The target is a carrier domain-containing protein from Hyphomicrobiales.

Target sequence: MSQAVAASVADRTMGLAYAIAARHAIKPKFDQADALVDVGLSSLDLVNLMVAVEAEFDIMIPPASLTPKNFYSIETIARMVESVRGPNA

Starting nanobody, numbered sequentially along the chain: QLQLVESGGGLVQAGGSMRLSCAASGSVINALMGWHRQAPGKQRELVAAIISEFIGVDDSVKGRFTISRDNTKNTVYLQMNSLKVEDTAVYYCARFDGRENRERYWGQGTQVTVSS

Every structure and binding outcome described here is computed rather than measured.

## Variant 1: p.Gly56Thr

The p.Gly56Thr mutant is predicted to bind far less avidly than the reference, meaning the best design so far, here the starting nanobody. Binder Gly56, in CDR2, grazes target Ser43, Leu44 and Val47. With threonine, no reliable binding pose emerges. Glycine has no side chain, so a branched replacement may simply lack room.

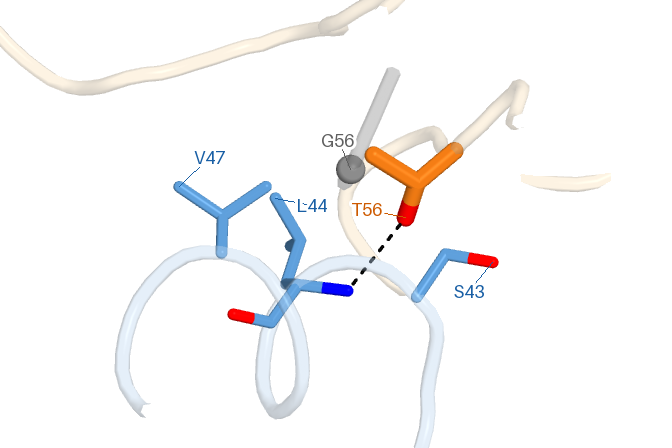
Position 56 in p.Gly56Thr, with the old residue gray, the new one orange, and target Ser43, Leu44 and Val47 blue. The close-ups each come from a single predicted structure, whose polar contacts are dashed; the text goes by what most predictions agree on, which may be fewer bonds.

## Variant 2: p.Ala49Tyr

The mutation p.Ala49Tyr greatly underperforms the reference in predicted binding. The methyl group of CDR2 Ala49 lies just within reach of target Leu44 and Val47, whereas the tyrosine variant cannot be placed with confidence. The large ring probably crowds this hydrophobic patch.

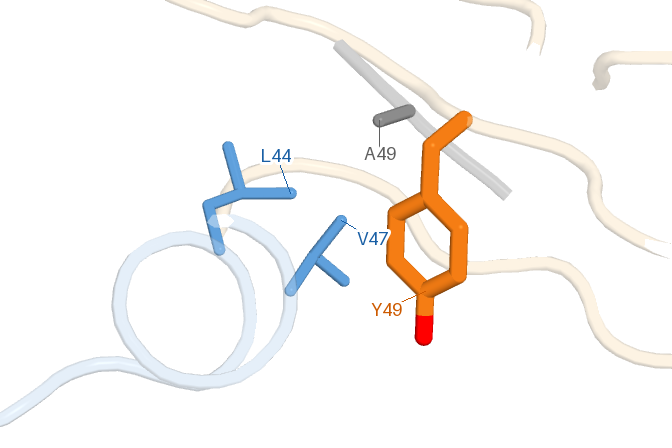
The p.Ala49Tyr site with target Leu44 and Val47.

## Variant 3: p.Gly56Ile

With p.Gly56Ile, modelled binding deteriorates sharply versus the reference. Glycine's light contact with target Ser43, Leu44 and Val47 gives way to an uncertain pose. Isoleucine suits the nonpolar neighbors chemically, which suggests that the obstacle is size.

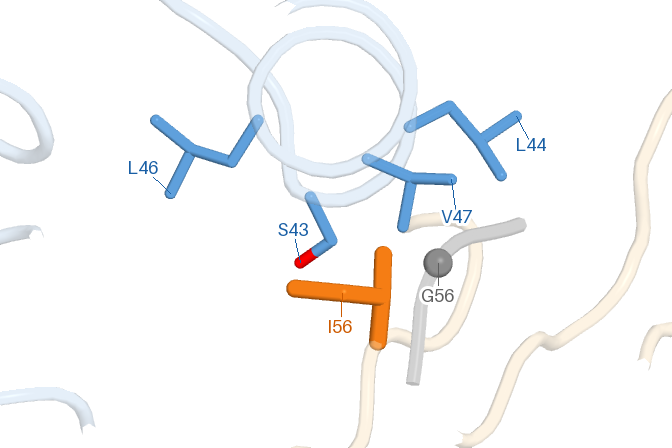
The p.Gly56Ile site with target Ser43, Leu44, Leu46 and Val47.

## Variant 4: p.Gly56Tyr

The p.Gly56Tyr variant's computed affinity is much lower than that of the reference. Again, no dependable complex forms. A flat ring seems no easier to fit beside target Ser43, Leu44 and Val47 than a branched chain, and the binder keeps Gly56.

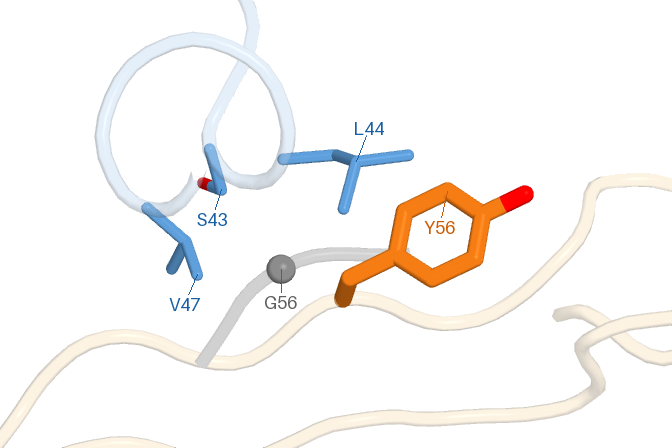
The p.Gly56Tyr site with target Ser43, Leu44 and Val47.

## Variant 5: p.Asp58Glu

After p.Asp58Glu, predicted affinity holds about level. Binder Asp58, in CDR2, only brushes target Leu44. The longer glutamate rests against it, and binder Leu32 gains contact with target Val51. The added packing brings no evident benefit, so the reference is unchanged.

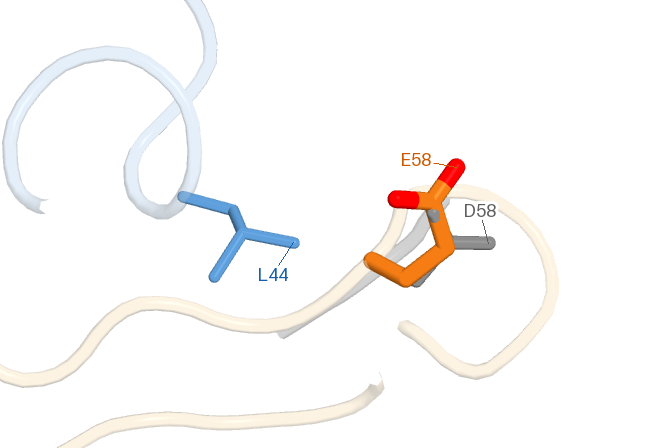
The p.Asp58Glu site with target Leu44.

## Variant 6: p.Ile51Arg

The p.Ile51Arg mutant is expected to bind more avidly than the reference. In CDR2, Ile51 leans on target Leu66. Arginine keeps that contact, reaches target Met50 and forms a salt bridge with target Glu54. Its hydrocarbon stem and charged tip plausibly suit a nonpolar surface edged by an acid.

Nearby, binder Leu32 meets target Val47, and binder Phe54 exchanges target Thr67 and Pro68 for target Leu46 and Val47. This variant becomes the reference.

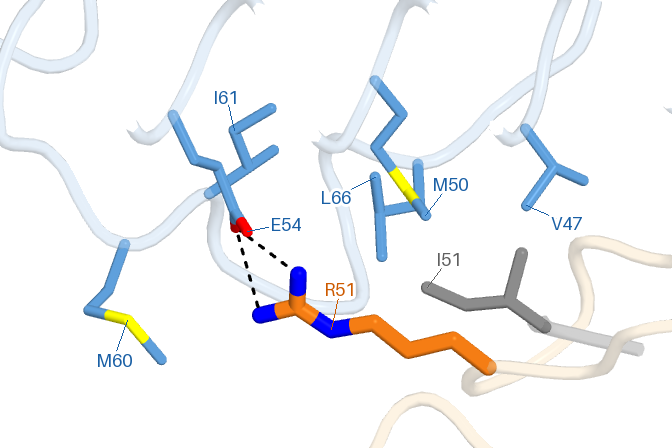
The p.Ile51Arg site with target residues including Met50, Glu54 and Leu66.

## Variant 7: p.Phe54Leu

The mutation p.Phe54Leu outperforms the reference in predicted binding. CDR2 Phe54 contacts target Leu46, Val47, Met50 and Phe71. Leucine retains Met50 and Phe71 but otherwise engages the target loop at Leu66, Thr67 and Pro68. Binder Glu53 also gains packing against Thr67 and a backbone-to-backbone hydrogen bond with Leu66.

The smaller side chain may let the loops settle together, outweighing the lost contacts of binder Leu32 with target Val47 and binder Phe96 with target Val51. Leu54 joins Arg51 in the reference.

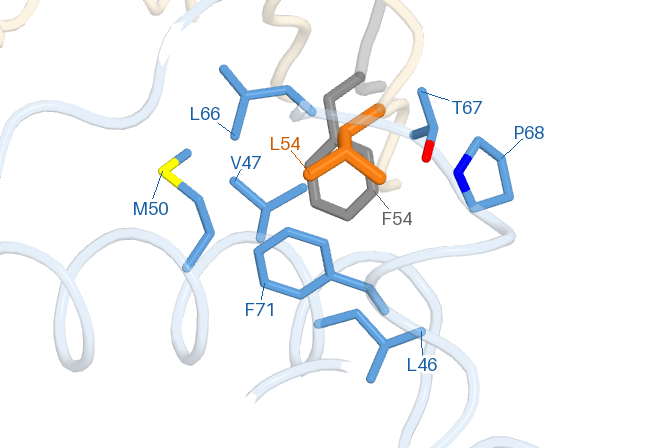
The p.Phe54Leu site with target Leu46, Val47, Met50, Leu66, Thr67, Pro68 and Phe71.

## Variant 8: p.Leu32Val/p.Leu54Tyr

With p.Leu32Val/p.Leu54Tyr, modelled binding deteriorates versus the reference. Residue 32, in CDR1, switches from target Met50 to Val51. Binder Tyr54 hydrogen-bonds to the backbone of target Thr67 but lacks leucine's contacts with Pro68 and Phe71.

Although binder Ala49 now packs against target Val47, binder Arg51 loses target Met50 and binder Ser52 lets go of target Pro63. The interface seems to seat less well, but neither mutation can be blamed alone.

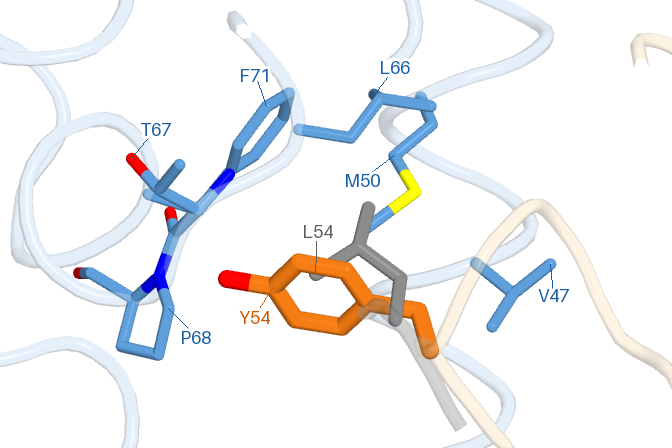
The p.Leu54Tyr site with target Val47, Met50, Leu66, Thr67, Pro68 and Phe71.

## Variant 9: p.Leu54Val

The p.Leu54Val variant's computed affinity is far lower than that of the reference. Of leucine's target partners, valine keeps only Leu66. Binder Glu53 also loses its backbone bond to that residue and its contact with target Thr67. Valine is hydrophobic too, but apparently too short to span the patch.

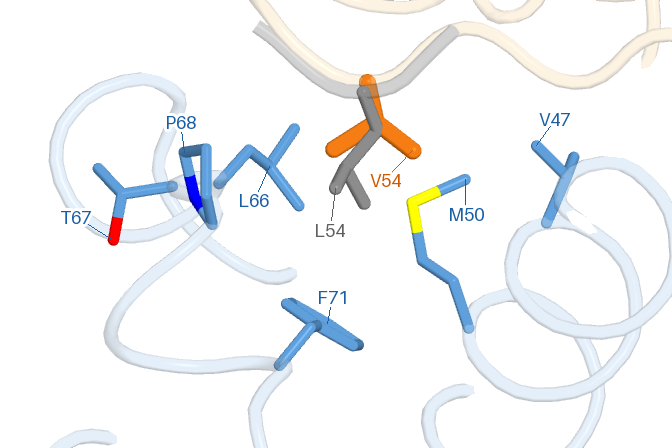
The p.Leu54Val site with target Val47, Met50, Leu66, Thr67, Pro68 and Phe71.

## Variant 10: p.Ser52Asp/p.Asp58Tyr

As a result of p.Ser52Asp/p.Asp58Tyr, predicted affinity decreases steeply. In the reference, binder Ser52 lies against target Pro63 and Leu66 and hydrogen-bonds to the Pro63 backbone, while binder Asp58 contacts target Leu44. The variant has no trustworthy pose. A charge beside nonpolar residues at 52 or excess bulk at 58 could be responsible.

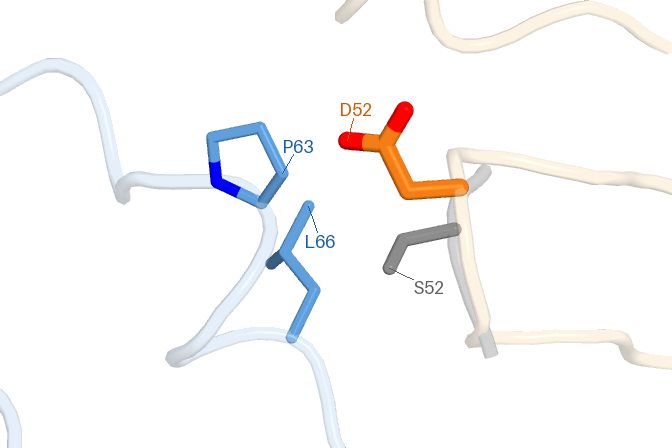
The p.Ser52Asp site with target Pro63 and Leu66.

## Variant 11: p.Gly56His/p.Arg99Phe

The p.Gly56His/p.Arg99Phe mutant is predicted to bind far less avidly than the reference. Before mutation, binder Gly56 skims target Ser43, Leu44 and Val47, and CDR3 Arg99 rests on target Met60. Afterward, the complex cannot be modelled confidently. This fits the other replacements of Gly56, although Phe99 may contribute.

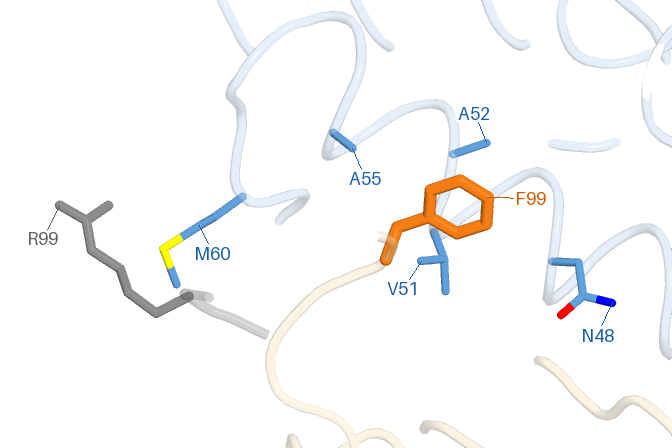
The p.Arg99Phe site, with the variant laid onto the reference pose, and target Asn48, Val51, Ala52, Ala55 and Met60.

## Variant 12: p.Val57Phe

The mutation p.Val57Phe roughly matches the reference in predicted binding. Either residue at this CDR2 position hydrogen-bonds to target Ser43 through its own backbone, which may explain the tolerance. Binder Asp58 loses its packing against target Leu44 at no clear cost. Val57 stays.

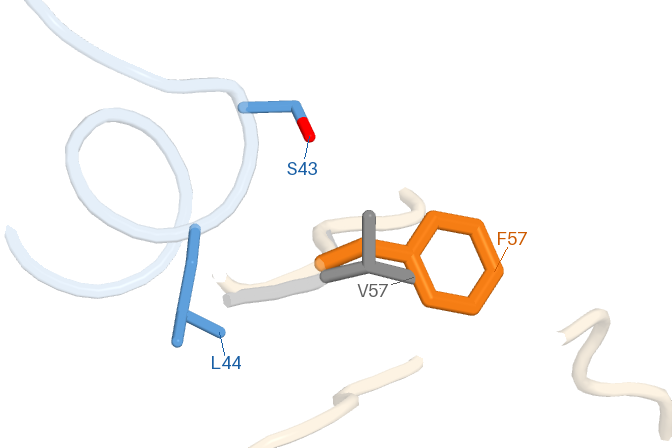
The p.Val57Phe site with target Ser43 and Leu44.

## Variant 13: p.Arg51Tyr

With p.Arg51Tyr, modelled binding deteriorates greatly versus the reference. Tyrosine still contacts target Met50 and Leu66, but packing and a hydrogen bond replace the salt bridge to target Glu54. Binder Glu53 loses its hold on target Leu66 and Thr67, while binder Leu32 gains target Val51. Both neutral residues tried at binder position 51 trail arginine, suggesting that its charge matters.

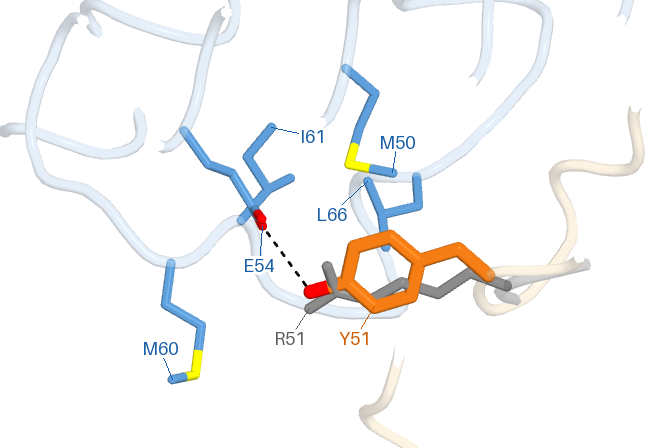
The p.Arg51Tyr site with target Met50, Glu54, Met60, Ile61 and Leu66.

## Variant 14: p.Ser52Val/p.Gly98Arg

The p.Ser52Val/p.Gly98Arg variant's computed affinity is much higher than that of the reference. Binder Val52 gives up serine's hydrogen bond but keeps a nonpolar surface against target Pro63 and Leu66. In CDR3, Gly98 scarcely reaches target Glu54, whereas Arg98 forms a salt bridge with target Asp58, hydrogen-bonds to the backbone of target Ile59 and lies against target Met60.

Binder Val57 adds a backbone-to-backbone bond with target Leu44, and binder Phe96 regains target Val51. Binder Glu53 loses its bond to target Leu66, and binder Asp58 its packing against Leu44. The arginine contacts are a plausible source of the gain, but neither mutation is tested alone. Both are carried forward.

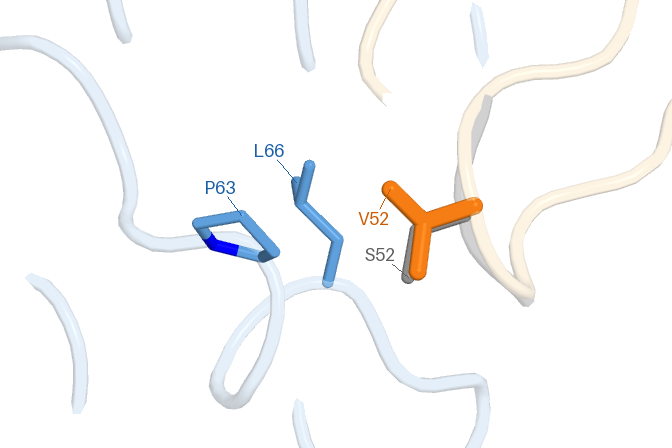
The p.Ser52Val site with target Pro63 and Leu66.

## Variant 15: p.Asn101Ser

As a result of p.Asn101Ser, predicted affinity decreases. CDR3 Asn101 has only a glancing contact with target Val51, and serine makes no consistent contact. Binder Arg98 loses its hydrogen bond to target Ile59 as binder Arg99 gains target Met60. Asparagine may therefore help indirectly by shaping CDR3, and it is retained.

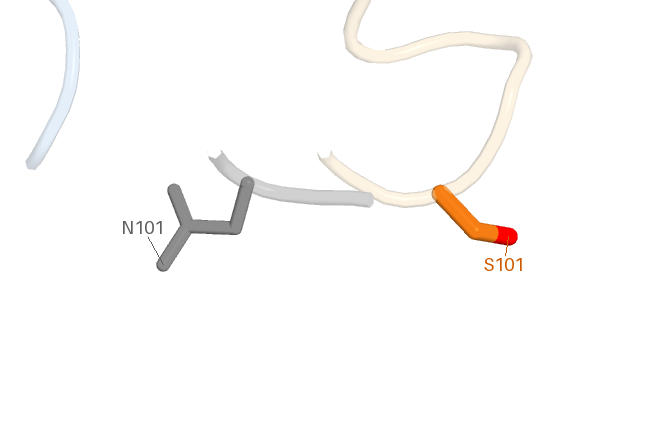
The p.Asn101Ser site, with the reference laid onto the new pose and no target residue close enough to draw.

## Variant 16: p.Asp58Val

The p.Asp58Val mutant is expected to bind about as avidly as the reference. Aspartate and valine at this binder position both merely graze target Leu44, so the charge appears dispensable. The reference stands.

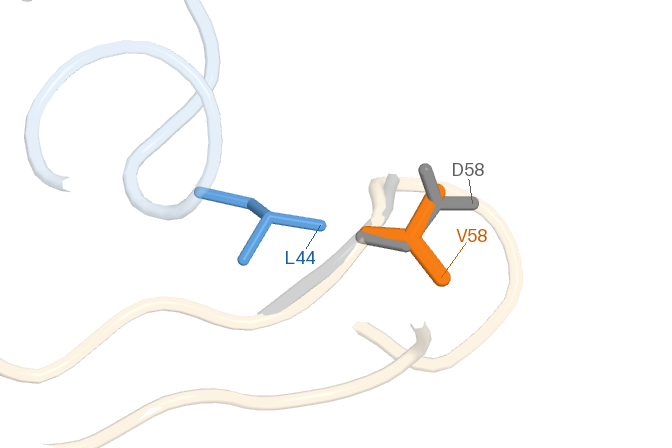
The p.Asp58Val site with target Leu44.

## The final design

The best design is variant 14, which carries p.Ile51Arg/p.Ser52Val/p.Phe54Leu/p.Gly98Arg. It is predicted to bind far better than the starting nanobody, with a confidently modelled interface.

Final sequence: QLQLVESGGGLVQAGGSMRLSCAASGSVINALMGWHRQAPGKQRELVAAIRVELIGVDDSVKGRFTISRDNTKNTVYLQMNSLKVEDTAVYYCARFDRRENRERYWGQGTQVTVSS

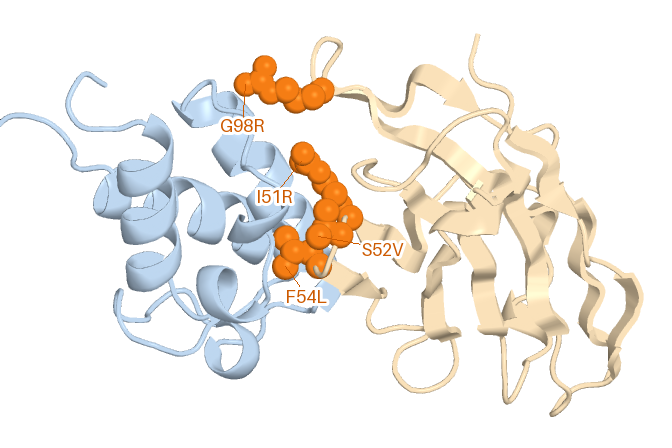
The final complex, with the target pale blue, the binder pale orange and the mutated side chains as orange spheres.

The predictions favor a CDR2 that covers the target's hydrophobic surface around Met50, Leu66 and Phe71. Binder position 54 does best with leucine, ahead of phenylalanine and far ahead of valine. Position 51 does best with arginine, which packs while pairing with target Glu54. Binder Val52 and Arg98 are favored together, one against target Pro63 and the other reaching target Asp58. Binder Leu32, Phe96 and the backbone of residue 57 extend the interface, and Asn101 is preferred to serine.

The single mutations tried at binder positions 57 and 58 make little difference. The predictions argue against replacing the binder's Gly56, putting a large ring at 49, or combining aspartate at 52 with tyrosine at 58.